The target was peptidyl-tRNA hydrolase from Aeropyrum pernix.

Target sequence: MTGEGYKQAIVVRRDLGMGRGKAAAQAAHASCEAVFLILESGRPEWRRWLEMWRLQGQAKVVLRVESLAELQEVYSKAVEEGLPASFVRDAGKTQLEPGTPTAAAVGPAPSRLVDRITGGLKLF

Starting minibinder sequence: QYRIMTFDEGMKALAKFLGKYGNINIDDPEDQERAEKITMNYDDDDDDDDDDDDDILYAFIYFFEYIILKRYLQ

In silico complex, binder last:
């Protein structure tokens, strides 16, 4: 069926109190790391999802969680479901302690699969 | 339900933001560094209370993605 949608969900910890610029930097790292994972993986299915996502305009949604445990759960579920996913830590570019987990990305992948992981989360 | 942003929408939001700070050429290294400092410190120094309406978060995400991808590709 034509029209199957592809998206990437980026999940950011709001409990850390980062300003929008710093939160955006963490979100961008998560987004790009998921893409790099696909490019380096050699998995044809993931590469196809990336290509379709790019052709459809690279739709993104930025969502929030309120704890490390929630962020880890998102990442773990995405990996368990076989989706490309990333989990990033601050390298000391915010007021947080270096190594603090800040964000994760799920996808790019078919929207229906991403929604299984992130469909219940609120917008950042 | 979801706020979904496409690449074209993100690039338009970024251009609008960069226009506030003059004629920033995102491919010029000095302008790129200046823009990075502005975006990285945006909320720390600015209590402007209506930025949510301008999609500023997405503009910043696309800016940082551009920098990250450029470094990845060299």
């Amino acid at each position: 069926m034509t029209g199957e949608g592809y998206k990437q969900a980026i999940v950011v910890r709001r409990d850390l109190g980062m300003g929008r610029g710093k939160a955006a930097a963490q979100a961008a790292h998560a987004s790009c790391e998921a893409v790099f994972l696909i490019l380096e993986s050699g998995r044809p299915e993931w590469r196809r999802w990336l290509e379709m996502w790019r052709l459809q305009g690279q739709a993104k949604v930025v969502l929030r969680v309120e704890s490390l445990a929630e962020l880890q759960e998102v990442y773990s579920k995405a990996v368990e479901e076989g989706l490309p996913a990333s989990f990033v830590r601050d390298a000391g570019k915010t007021q947080l302690e270096p190594g603090t987990p800040t964000a994760a990305a799920v996808g790019p992948a078919p929207s229906r699969l991403v929604d299984r992981i992130t469909g219940g989360l609120k917008l950042f | 339900q979801y706020r979904i942003m496409t690449f074209d929408e993100g690039m338009k939001a970024l251009a609008k933001f960069l226009g506030k700070y003059g004629n920033i050429n995102i491919d010029d290294p000095e302008d790129q560094e200046r823009a990075e400092k502005i975006t990285m410190n945006y909320d720390d120094d600015d209590d402007d209370d209506d930025d949510d309406d301008d999609d500023i978060l997405y503009a910043f995400i696309y800016f940082f993605e551009y920098i990250i991808l450029k470094r990845y590709l060299q």

All structures and binding effects described here were computed, and none was measured experimentally.

The first mutant was Y2E+F60M. In the starting binder, the loop residue Tyr2 lay against target Val61, and Phe60 in helix 3 covered target Gly21 and Ala24. The ranking was essentially unchanged, so the starting design remained the incumbent. Glu2 kept the Val61 contact and formed a salt bridge with target Lys7, a gain perhaps offset by the negative charge of nearby target Asp115. Met60 covered the same residues as the ring had and also reached target Arg20.

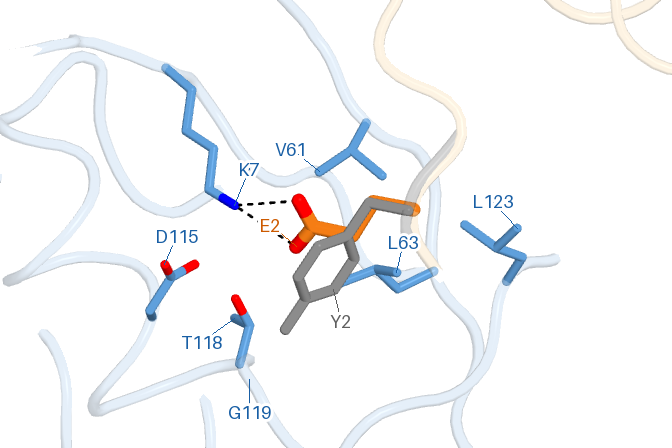
Y2E near target Lys7, Val61 and Asp115, with the old side chain gray, the new one orange and target residues blue. In every panel, a dashed line is a polar contact in that particular model; some don't hold up in repeat predictions, and the text doesn't count them.

Y42F+E65S altered a loop tyrosine that grazed target Arg20 and a helix 3 glutamate that contacted target Ala28 and Cys32, hydrogen-bonded to Ser31 and formed a salt bridge with Lys60. This mutant ranked higher and became the incumbent. Phe42 still only grazed Arg20, and Ser65 merely brushed Ala28, Ser31 and Cys32. A small side chain may have fitted better against this target helix, or avoided the cost of burying a charge, although neither change was tested alone.

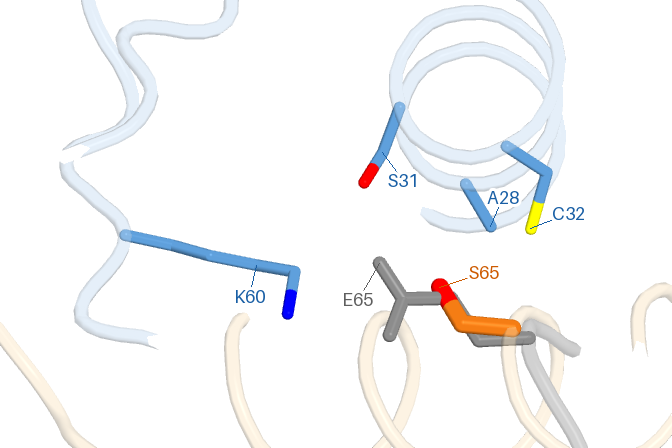
E65S beside target Ala28, Ser31, Cys32 and Lys60.

S65N then replaced that serine, with its faint contacts to target Ala28, Ser31 and Cys32. The change was predicted to weaken binding and was discarded. Asn65 nevertheless packed against Ala28 and Cys32 and restored the hydrogen bond to Ser31. The added contacts did not explain the decline, but the larger amide may have crowded the two helices.

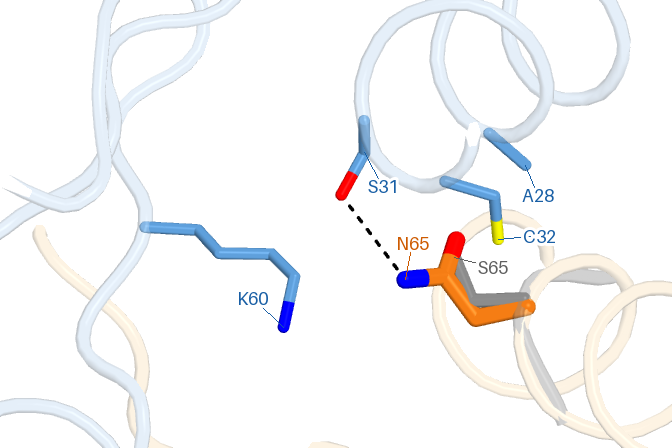
S65N with target Ala28, Ser31, Cys32 and Lys60.

In R3L+Y66W, the replaced residues were Arg3, which rested on target Leu123, and Tyr66 of helix 3, which had no stable target contact. The mutant ranked level with the incumbent and was not kept. Leu3 only skimmed target Lys60, Val61 and Leu123, and Trp66 found no lasting partner, so the new hydrophobic surface probably buried little of the target.

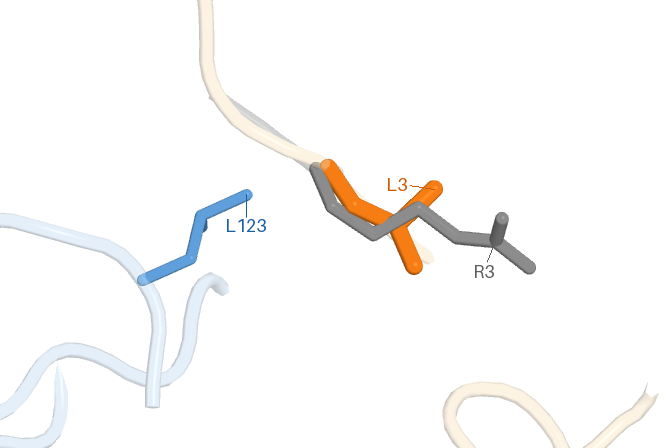
R3L next to target Leu123.

Y2E was next made alone, removing a tyrosine that in this incumbent hydrogen-bonded to the backbone of target Gly119. Predicted binding hardly moved, and Tyr2 stayed. Glu2 again touched target Val61 and paired with Lys7 close to Asp115, consistent with attraction and repulsion roughly cancelling.

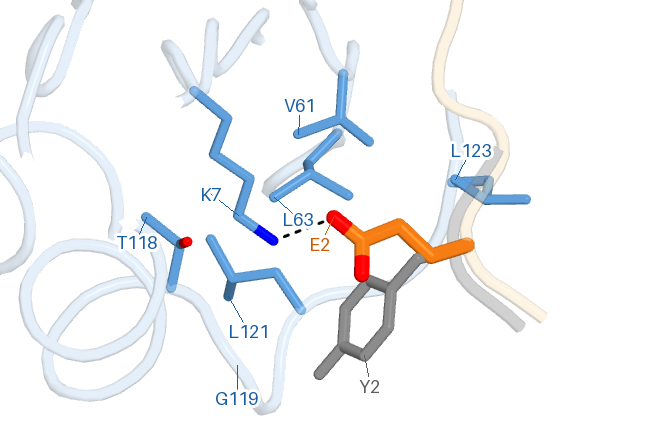
Y2E among target Lys7, Val61, Gly119 and Leu123.

L57I changed a helix 3 leucine seated against target Ala24, Val62 and Phe124. It probably ranked lower, and the leucine was retained. Ile57 kept Ala24 and Phe124 and reached target Arg20, but lost Val62. Branching nearer the backbone may have suited this hydrophobic patch less well.

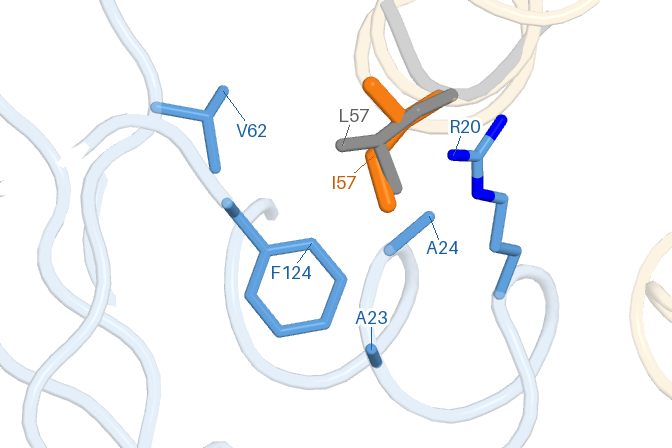
L57I against target Arg20, Ala24, Val62 and Phe124.

T39A+Y72K replaced Thr39 of helix 2, in marginal contact with target Gly21, and Tyr72 of helix 3, which lay on target Phe36 and hydrogen-bonded to Glu40. No appreciable change in rank followed, and the incumbent stood. Ala39 remained peripheral, while Lys72 kept the Phe36 contact without the hydrogen bond. The aliphatic part of lysine may have substituted adequately for the ring.

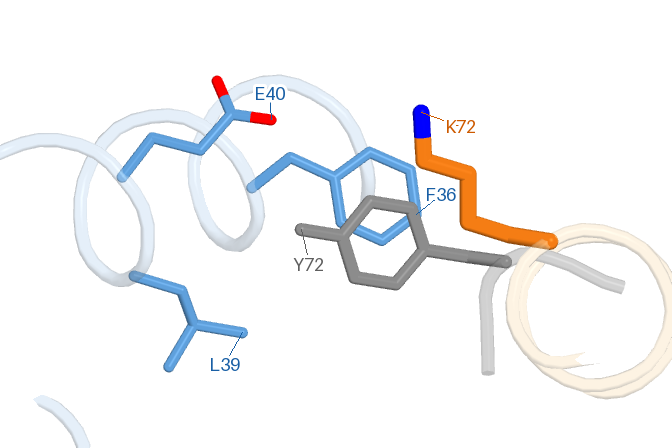
Y72K near target Phe36, Leu39 and Glu40.

I61V shortened a binder helix 3 residue that touched target Ala24 and Ala27. The mutant ranked slightly higher and was carried forward. The new valine retained only Ala24, and binder Ile4 gained a contact with target Lys7. As at position 65, less bulk may have let the helices settle together more comfortably.

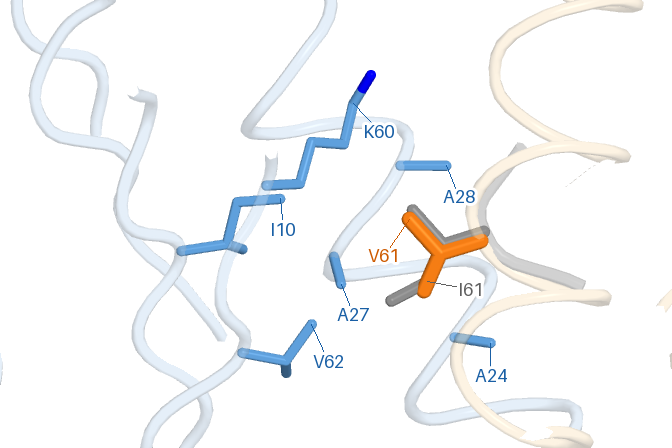
I61V facing target Ala24, Ala27, Ala28 and Val62.

Y2E was introduced into the new incumbent, in which Tyr2 leaned on target Leu63. Its predicted effect was neutral, and it was not adopted. Glu2 now only brushed target Leu123, while binder Gln1 engaged target Lys7, Val61 and Leu63. Such shifting partners suggested a loosely positioned binder N terminus.

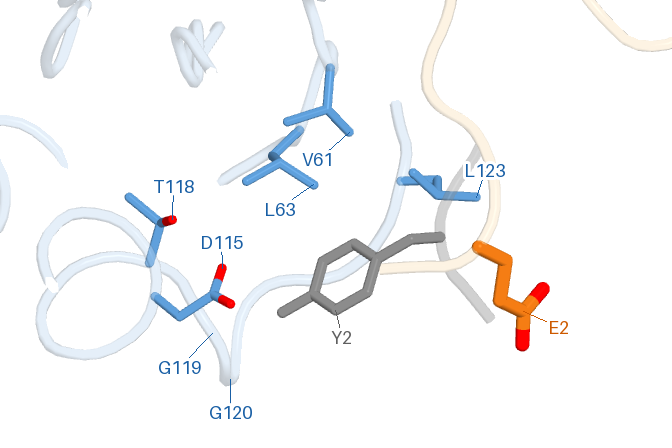
Y2E with target Val61, Leu63, Asp115 and Leu123.

S65Y put an aromatic ring in place of the serine, which lightly touched target Ala28, Ser31, Cys32 and Lys60. The mutant ranked far lower and was rejected. The binder could no longer be placed reliably on the target, so no new contacts could be assigned. Taken with the glutamate and asparagine variants, the result suggested that there was little room at position 65.

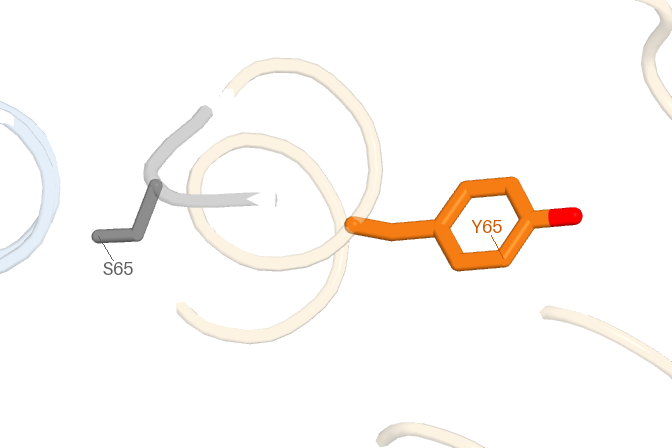
S65Y, with the previous binder superimposed on the new pose.

F64Y added a hydroxyl to a helix 3 ring lying across target Ala24 and Ala25. It was predicted to strengthen binding slightly, and this mutant became the incumbent. Tyr64 covered the same alanines without a new hydrogen bond to the target, so its own contacts did not explain the gain. Elsewhere, binder Asp44 acquired packing and a salt bridge with target Arg20, which may have contributed.

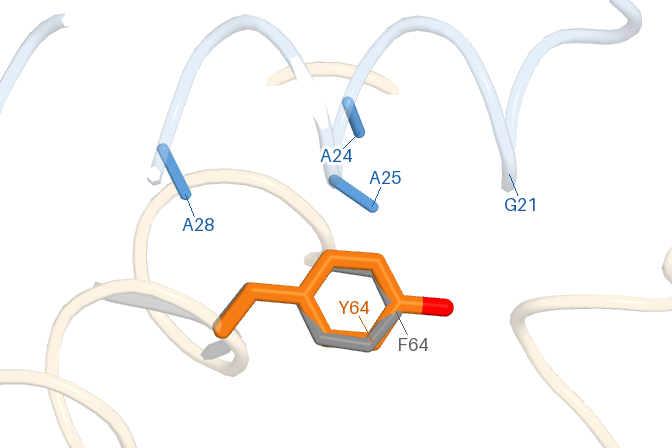
F64Y over target Gly21, Ala24, Ala25 and Ala28.

L57F enlarged the leucine, which by then contacted target Arg20, Ala24, Val62 and Phe124. Mutant and incumbent ranked about equally, and Leu57 was kept. Phe57 preserved those contacts and added target Ala23, while binder Asp44 lost its hold on Arg20. Retaining Val62, which isoleucine had lost, may explain why the ring was tolerated.

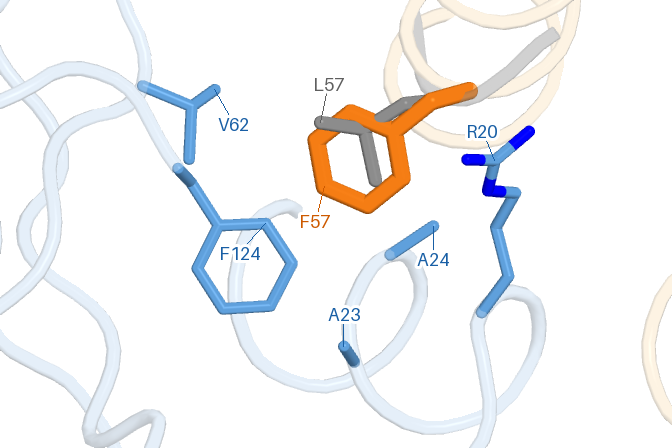
L57F amid target Arg20, Ala23, Ala24, Val62 and Phe124.

D55Y replaced a helix 3 aspartate that made no persistent contact with the target. The ranking held steady, and the change was dropped. Although binder Tyr2 gained hydrogen bonds to target Lys7 and Asp115, Tyr55 itself remained unengaged, presumably because it lay outside the interface.

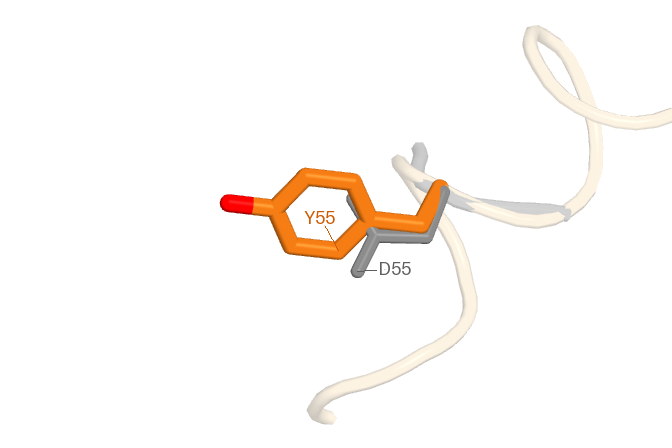
D55Y on the binder.

D53N+L57F combined two changes in helix 3. Asp53 met target Arg20 through packing, a backbone hydrogen bond and a salt bridge, and Leu57 touched target Arg20, Ala24, Val62 and Phe124. The pair left predicted binding much the same and was not retained. Asn53 lost only the salt bridge, and Phe57 again added target Ala23. Because L57F alone had been neutral, the charge at position 53 appeared dispensable.

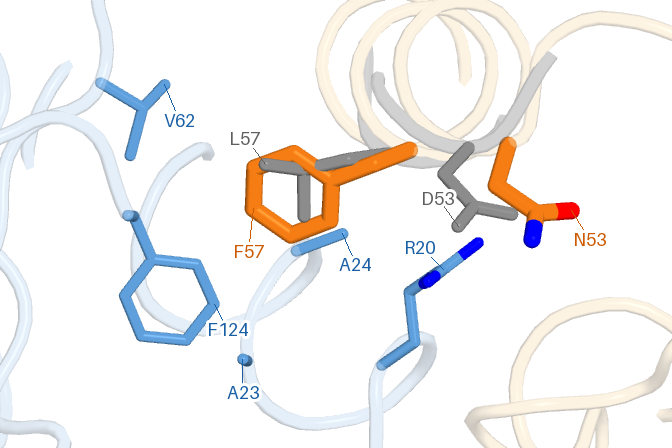
D53N+L57F beside target Arg20, Ala23, Ala24, Val62 and Phe124.

The best design overall carried Y42F+I61V+F64Y+E65S. It ranked far higher than the starting binder, and its interface was predicted with moderate confidence.

Final sequence: QYRIMTFDEGMKALAKFLGKYGNINIDDPEDQERAEKITMNFDDDDDDDDDDDDDILYAFVYFYSYIILKRYLQ

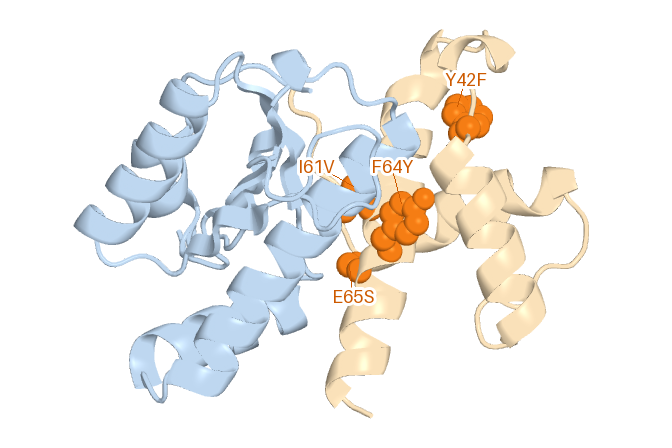
The final complex, with the target pale blue, the binder pale orange and the side chains of Y42F+I61V+F64Y+E65S as orange spheres.

Overall, the predictions favored a binder helix fitted closely against the alanine-rich target helix around Ala24 and Ala28. Small side chains were preferred along that seam: serine at binder position 65 and, by a slight margin, valine at 61. Larger residues packed around them, with leucine or phenylalanine at 57 against target Val62 and Phe124, tyrosine at 64 over target Ala24 and Ala25, and Ile68, Leu69 and Tyr72 on target Phe36. Backbone hydrogen bonds from binder Met5 and Phe7 to target Lys60 and Gly57, and the contact of binder Tyr58 with target Val62, appeared in both the starting and final models but were never probed.

The predictions disfavored larger residues at binder position 65, above all tyrosine, and probably isoleucine at 57. Acidic binder residues complemented target Arg20, but adding a salt bridge at position 2 or removing one at 53 made little difference, and the mutants with new aromatic side chains outside the interface ranked no higher. Fit between the helices appeared to matter more than additional polar contacts.